# Nanobody recognition of a GntR family regulator

The target is a GntR family transcriptional regulator from Alkalicoccobacillus gibsonii.

Target sequence: MVKYQHIAETIEMKITKNEPYYKGKLPVVETLMATYEVSKSTIIKSLAILEEKGLIYQVRGSGIYVRKPKRQSGYLKYPQYVLNEVNSDTDRVLETVKLTIQKPNRETAHLLELSDTDEIYYLERIHSIDGEVICIEKSFYNKKHVTYLNHEITTGSIIDYIKKAYGYQSIHFETYLNVDVLSNLEAKILGLNEKDPKITFNVMYYLPNYNPLGLTNLTYHYKRSTFHFQTTSG

Starting nanobody, numbered sequentially along the chain: EVQLVESGGGLVQPGGSLRLSCVGSGRTYSGYVGGWYRQAPGQEPEFLARILSQRIIIYADSVKGRFTISRDLAKSTVYLQMDYLKPEDTAVYYCNAISLYRNTEAWGQGTQVTVSS

A model of the two together, with the target as the first chain:
């Protein structure tokens, strides 16, 4: 991970945790340079990442500011770039139901551009908040690129693991949101009725060269899910 | 293929306790989500409890606080501890296993629980 990406992630964490000096107006560039012991150009690159993510905005002659959601609570954070992130101050719990190596089914092989000799990791996790199930996760990772996963790794962010373990500076995400109805088995897992509504996210992951890395299907409990997005049109 | 076998049913007086066991045959119960249902004569099946993990358990309101689901992965067994039993709890109790991965659902043969003075 290059230095400016690490600094951007550190500042993002401080914003998310609502730390002092990161609640509204951020420290000036000179202070950030001193704090992180880096050049001005490195701080500028870090801030550009945060601005692209919709976390901050800059006002010439005034400063750098956190973009705060208008609603104070009652929503789930859904950053476009990280879907499997385990927030350090979140009450979201990830429980692994299944982790296995297998051949892909037809749809997965097509989406990940795999042959019939290729293998994937299949990962199934249940997400809960305050003891209440909110999400069923099904994830598929191309074993050519993710050569090792174990149960301990699945207690956290798989994408963060992949970046660190294999040295990727960035992972590209593509997300499709659907509204549909629950199958009988999905409903039983979520404690709902068959054909109750569901919100699904289908997320594709790509390596920096845009080769398919994996995909995740997220199925959310309709009564326990409100999602917040912030973007910038530049 | 997972096959499920319940045991531990029987006759008990009101206020008593029973512990049901559901043993899974085959490779492992660890890839399945275990649960319990019951059915009284002339009634629709009723969901009781489901264990998704050690930390994620769902109970029906009708049994919350009286019934406890647990599992022992090494023994491929799911348990239902039933306390403060009432005549209304009289039913055939079925264990259930779900695999979203296999898109399958398995049921045991059932065990009779009778609560009578």
């Amino acid at each position: 991970m290059v230095k400016y990406q690490h600094i951007a992630e550190t500042i993002e964490m401080k914003i998310t945790k609502n730390e002092p000096y990161y609640k509204g107006k951020l420290p000036v560039v000179e202070t950030l340079m001193a704090t992180y012991e880096v050049s001005k150009s490195t701080i500028i690159k870090s801030l550009a990442i945060l601005e692209e993510k919709g976390l901050i905005y800059q006002v010439r002659g005034s400063g750098i500011y956190v973009r705060k959601p208008k609603r104070q609570s009652g929503y789930l954070k859904y950053p476009q770039y990280v879907l499997n992130e385990v927030n350090s101050d979140t009450d979201r719990v990830l429980e692994t139901v299944k982790l296995t190596i297998q051949k892909p089914n037809r749809e997965t092989a097509h989406l990940l551009e795999l042959s019939d000799t290729d293998e994937i990791y299949y990962l199934e996790r249940i997400h809960s908040i305050d003891g209440e199930v909110i999400c069923i996760e099904k994830s598929f990772y191309n074993k050519k690129h993710v050569t090792y996963l174990n149960h301990e790794i699945t207690t956290g962010s798989i994408i963060d693991y992949i970046k660190k373990a294999y040295g990727y500076q960035s992972i590209h995400f593509e997300t499709y949101l659907n509204v549909d109805v629950l199958s009988n088995l999905e409903a039983k897992i979520l404690g709902l009725n068959e054909k109750d509504p569901k919100i699904t996210f289908n997320v594709m992951y790509y390596l920096p060269n845009y080769n398919p890395l994996g995909l995740t299907n997220l199925t959310y409990h309709y009564k326990r899910s409100t999602f917040h997005f912030q973007t910038t049109s530049g | 293929e997972v096959q499920l076998v319940e045991s531990g049913g029987g006759l008990v007086q009101p206020g008593g306790s029973l512990r049901l066991s559901c043993v899974g045959s085959g490779r492992t119960y660890s890839g399945y989500v275990g649960g319990w249902y019951r059915q009284a004569p002339g009634q629709e099946p009723e969901f009781l409890a489901r264990i998704l993990s050690q930390r994620i358990i769902i109970y029906a309101d009708s049994v919350k606080g009286r019934f406890t689901i647990s599992r022992d992965l090494a023994k491929s067994t799911v348990y239902l501890q039933m306390d403060y039993l009432k005549p209304e709890d009289t039913a055939v109790y079925y264990c259930n296993a779900i695999s979203l991965y296999r898109n399958t659902e398995a049921w045991g043969q059932g065990t009779q629980v009778t609560v009578s003075s």

All structures and outcomes here come from computational prediction, not from measurement.

## Y101L

Y101L, in the nanobody's CDR3, brings a predicted loss. Tyr101 lies against the target's Lys98, Gln102 and Tyr122 and hydrogen bonds to Gln102. Leucine offers these neighbors no polar group, a possible cause, although the mutant cannot be placed reliably.

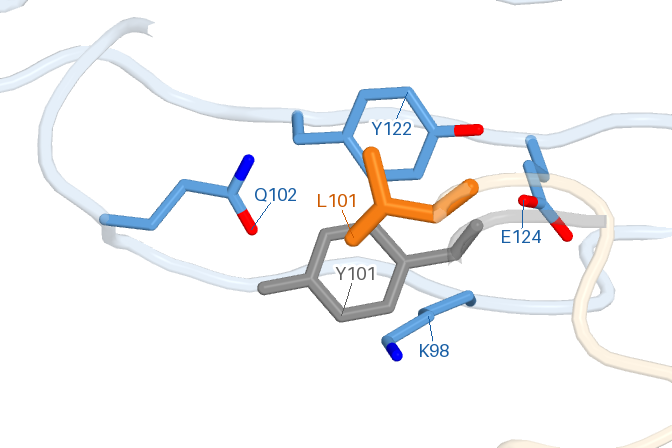
Y101L near target Lys98, Gln102 and Tyr122, with the old side chain gray, the new one orange and target residues blue. Only one of the repeated predictions is pictured each time, with dashes for its possible hydrogen bonds; the discussion ignores those that don't recur across predictions.

## L100I

With L100I, also in CDR3, the modelled interface deteriorates. Leu100 nestles among the target's Ile136, Lys138, Leu185 and Ile189. Isoleucine is just as hydrophobic but branches nearer the backbone, so shape may matter here; the mutant's pose is uncertain.

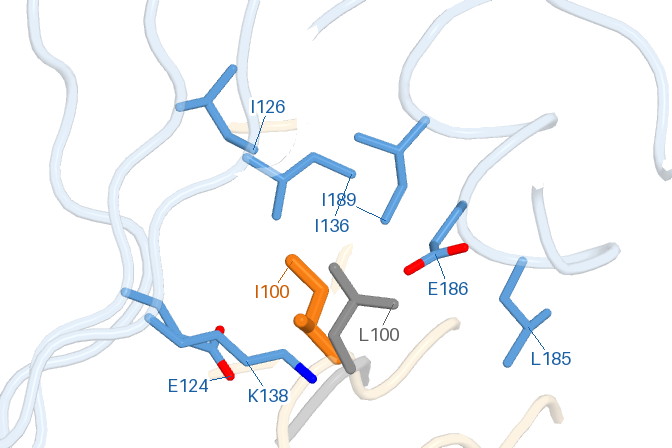
L100I among target Ile136, Lys138, Leu185 and Ile189.

## G31S

G31S, in CDR1, is expected to hurt. Gly31 only grazes the target's Val97, and the mutant has no dependable pose. Serine may restrict the loop, but the contacts do not explain the result.

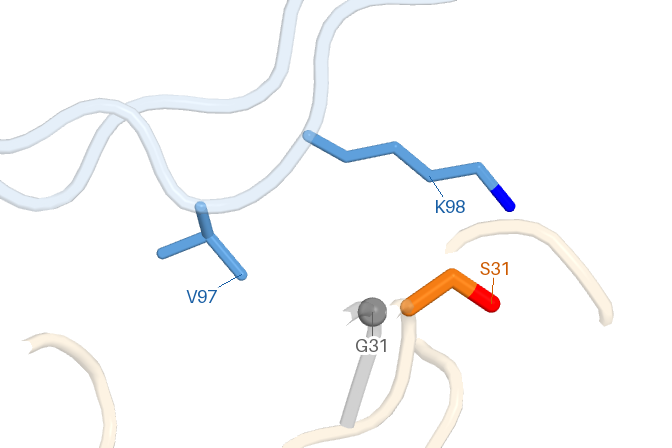
G31S beside target Val97 and Lys98.

## I56L

The modelled interface improves with I56L in CDR2, making this mutant the best design so far. Ile56 touches the target's Glu95, Ile126 and Ser128. Leucine keeps the latter two and reaches Val133, while the nanobody's Leu52 meets target Ile189. Branching farther from the backbone may suit this partly hydrophobic strand surface.

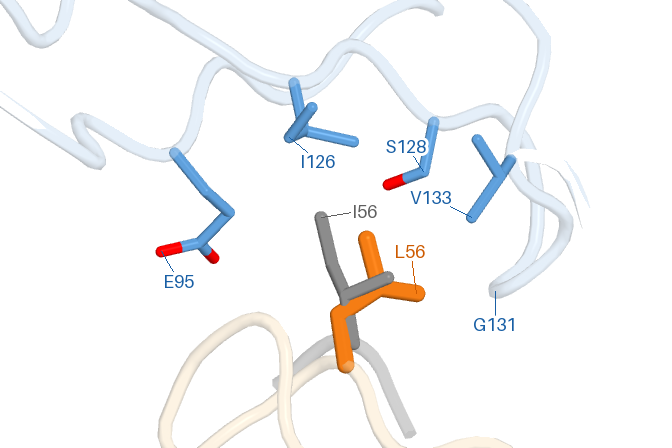
I56L with target Glu95, Ile126, Ser128 and Val133.

## L100Y

L100Y causes a large predicted loss. In the best design so far, Leu100 sits between the target's Glu124, Ile136, Leu185 and Ile189. A tyrosine ring is probably too bulky for this space, though no trustworthy pose emerges to show it.

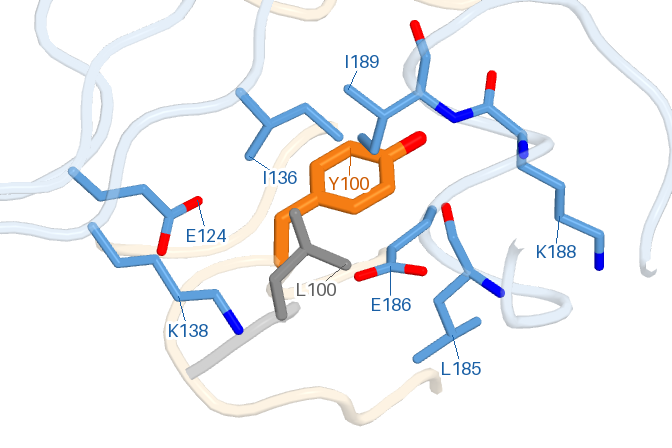
L100Y laid onto the earlier design's pose, near target Glu124, Ile136, Leu185 and Ile189.

## L56P

L56P is computed to be about neutral, and leucine stays. Proline gives up leucine's contacts with the target's Ile126, Ser128 and Val133. Its nanobody neighbors may compensate: Arg55 now hydrogen bonds to Ser128, and Ile57 takes over the contact with Val133.

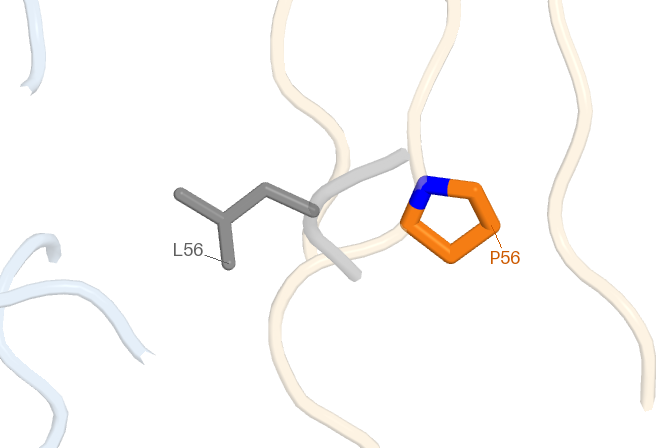
L56P with the old binder laid onto the new pose, and no target residue close enough to draw.

## Y101D

Y101D is computed to be favorable and joins I56L in the best design so far. Aspartate gives up tyrosine's hydrogen bond to the target's Gln102, stays against Tyr122 and forms a salt bridge with Lys98. The nanobody's Ile98 also reaches target Ile189. Since leucine is unfavorable at 101, the charge pair is a likelier explanation than smaller size.

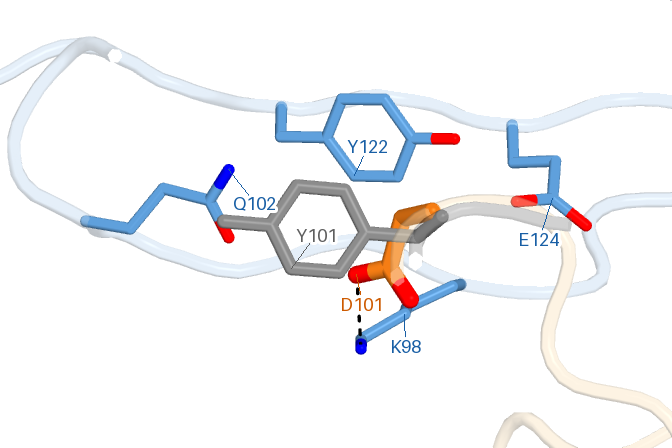
Y101D near target Lys98, Gln102 and Tyr122.

## L56Y

The modelled interface deteriorates sharply with L56Y. Leucine covers the target's Glu95, Ile126, Ser128 and Val133, whereas tyrosine keeps only Val133 and lies toward Gly131 and Glu132. The ring seems unable to settle where leucine does.

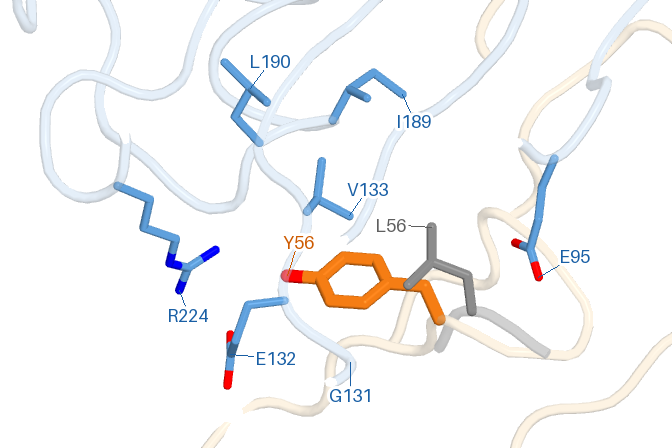
L56Y with target Glu95, Gly131, Glu132 and Val133.

## S53Y

S53Y, in CDR2, is expected to hurt considerably. Ser53 hydrogen bonds to the target's Glu95; tyrosine touches Glu95 and Thr96 without that bond. The nanobody's Arg55 also loses its salt bridge to Glu95, and new backbone hydrogen bonds from Gln54 and Arg55 apparently fail to compensate. The ring may crowd this polar cluster.

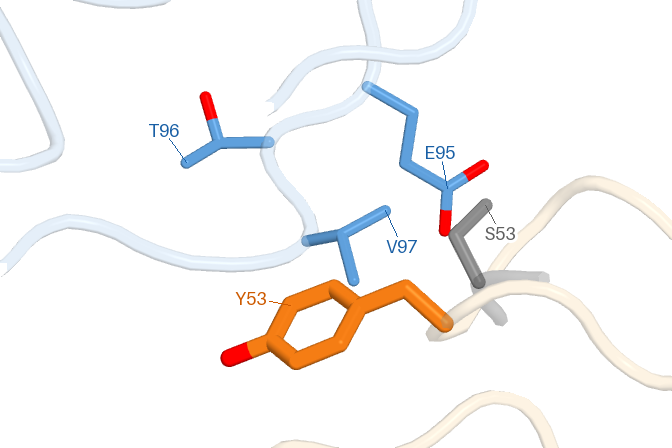
S53Y beside target Glu95 and Thr96.

## L56W

A large predicted loss follows L56W. Tryptophan touches the target's Val133 and Ile189 but abandons Glu95, Ile126 and Ser128. Farther off, the nanobody's Asp101 comes close to the similarly charged target Glu124. As with tyrosine, aromatic bulk appears to fit poorly.

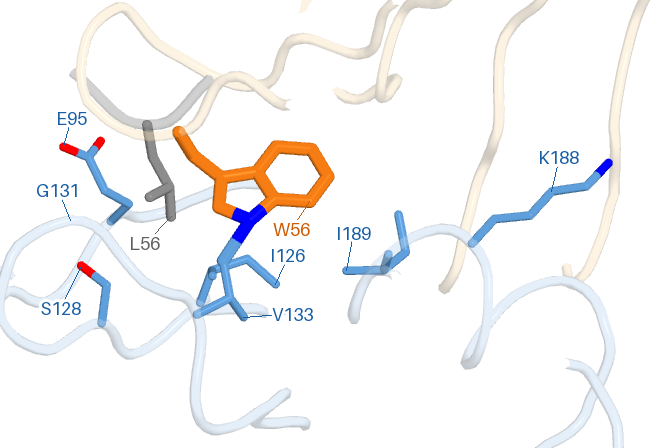
L56W among target Glu95, Ile126, Ser128, Val133 and Ile189.

## N96S

N96S, at the base of CDR3, leaves the modelled interface about as good and is not kept. Neither side chain holds a lasting contact with the target. Shifts elsewhere may cancel: the nanobody's Gly31 gains a backbone hydrogen bond with target Val97, while its Leu100 loses target Ile136.

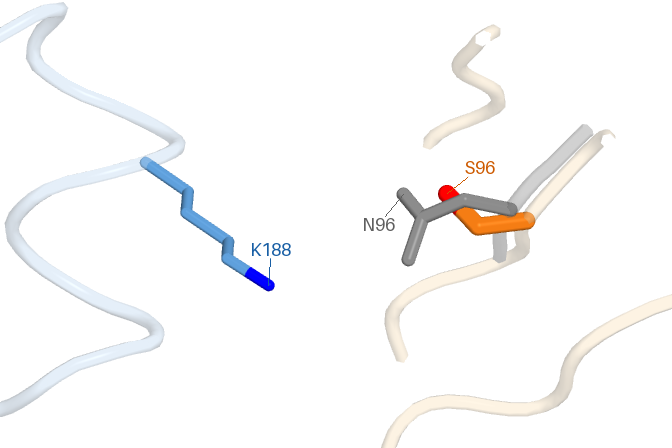
N96S with target Lys188.

## R55K

R55K, in CDR2, makes little predicted difference, so arginine remains. Arg55 forms a salt bridge with the target's Glu95, which lysine only brushes. That bridge may be dispensable, at least while the positive charge is retained.

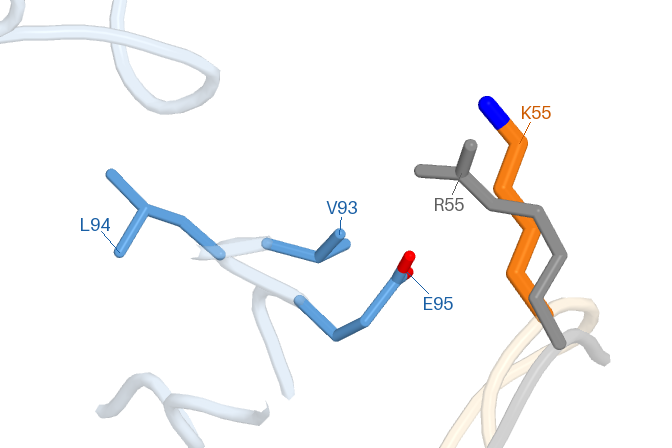
R55K near target Val93, Leu94 and Glu95.

## L52I

L52I, in CDR2, yields a predicted gain and is carried forward with I56L + Y101D. Leu52 touches the target's Ile189, whereas isoleucine rests on Ile126. In CDR3, the backbone of Asp101 gains a hydrogen bond to target Glu124, and Arg102 moves away from the like charge of target Lys98. The new shape may seat both loops better.

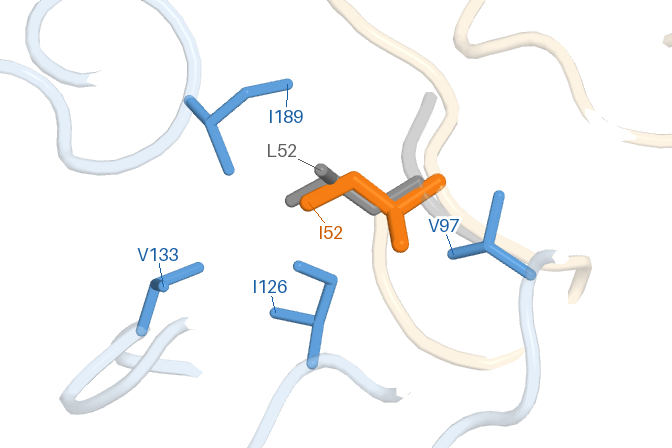
L52I among target Val97, Ile126, Val133 and Ile189.

## L56T

L56T is computed to be strongly unfavorable. Threonine hydrogen bonds to the target's Glu95 but loses leucine's contacts with Ile126, Ser128, Gly131 and Val133, and the Asp101 backbone bond to target Glu124 disappears. Proline also vacates this patch, at little cost, so the difference may be that no neighbor fills in for threonine.

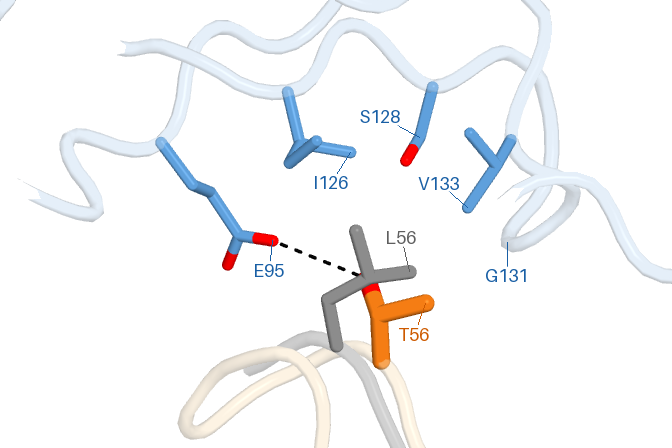
L56T with target Glu95, Ile126, Ser128, Gly131 and Val133.

## S53N

With S53N, the modelled interface deteriorates markedly, although asparagine hydrogen bonds to the target's Glu95 just as serine does. In CDR3, Leu100 loses target Ile136 and Arg102 again approaches target Lys98. The local contacts do not explain the loss, but together with S53Y it suggests that position 53 needs a small residue.

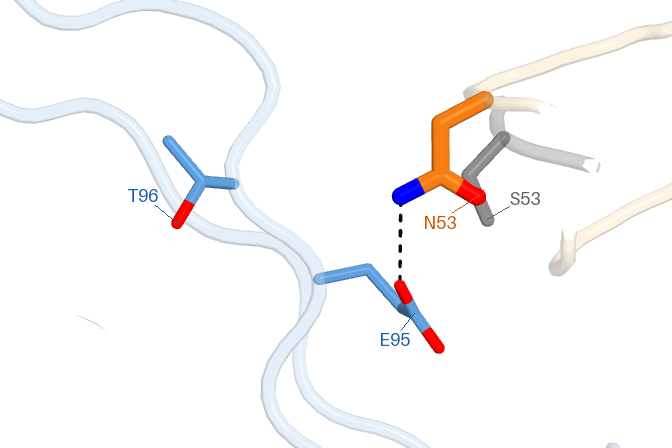
S53N beside target Glu95 and Thr96.

## T104V

T104V, in CDR3, is expected neither to help nor to hurt, and threonine is retained. Both similarly shaped side chains only skim the target's Leu185, so the hydroxyl seems unimportant. The Asp101 backbone bond to target Glu124 is lost without evident cost.

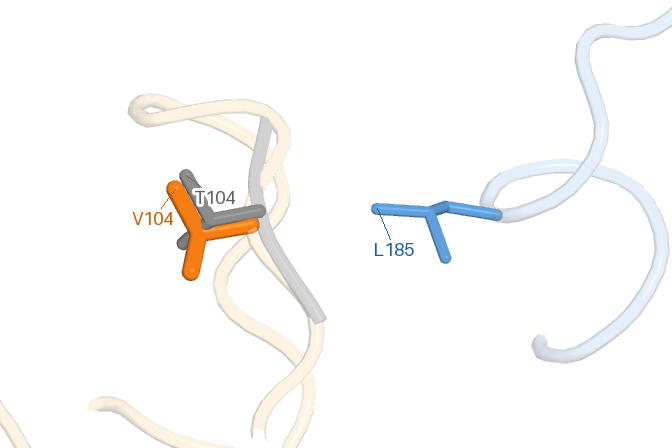
T104V beside target Leu185.

## The best design

The best design overall is I56L + Y101D + L52I. Its interface is modelled with confidence and represents a large predicted gain over the start.

Final sequence: EVQLVESGGGLVQPGGSLRLSCVGSGRTYSGYVGGWYRQAPGQEPEFLARIISQRLIIYADSVKGRFTISRDLAKSTVYLQMDYLKPEDTAVYYCNAISLDRNTEAWGQGTQVTVSS

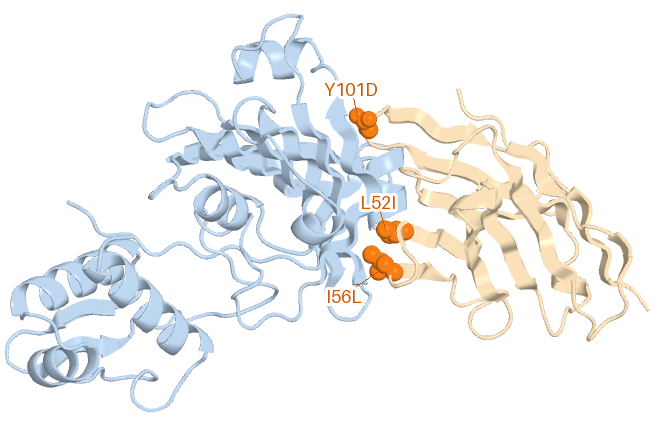
The final complex, with the target pale blue, the nanobody pale orange and the side chains that differ from the start as orange spheres.

## What this target wants from a binder

The predictions favor medium-sized aliphatic side chains of particular shapes. In CDR2, isoleucine at 52 meets the target's Ile126, and leucine at 56 spreads over Ile126, Ser128 and Val133. In CDR3, leucine at 100 fits between strand residue Ile136 and helix residues Leu185 and Ile189. The nanobody's Val33 and Ile98 also touch this helix, though neither is varied here.

Polar partners complete the modelled interface. The favored choices are aspartate at 101, paired with the target's Lys98, and a small serine at 53, bonded to its Glu95. Position 55 accepts arginine or lysine. The nanobody's Arg50 and Glu105, also untested, engage target Lys188 through its backbone and its charge, respectively.

The predictions disfavor the aromatic residues tried at 53, 56 and 100, along with asparagine at 53, threonine at 56, isoleucine at 100, leucine at 101 and serine in place of Gly31. Positions 96 and 104 lie outside the main contacts and tolerate the conservative changes tried.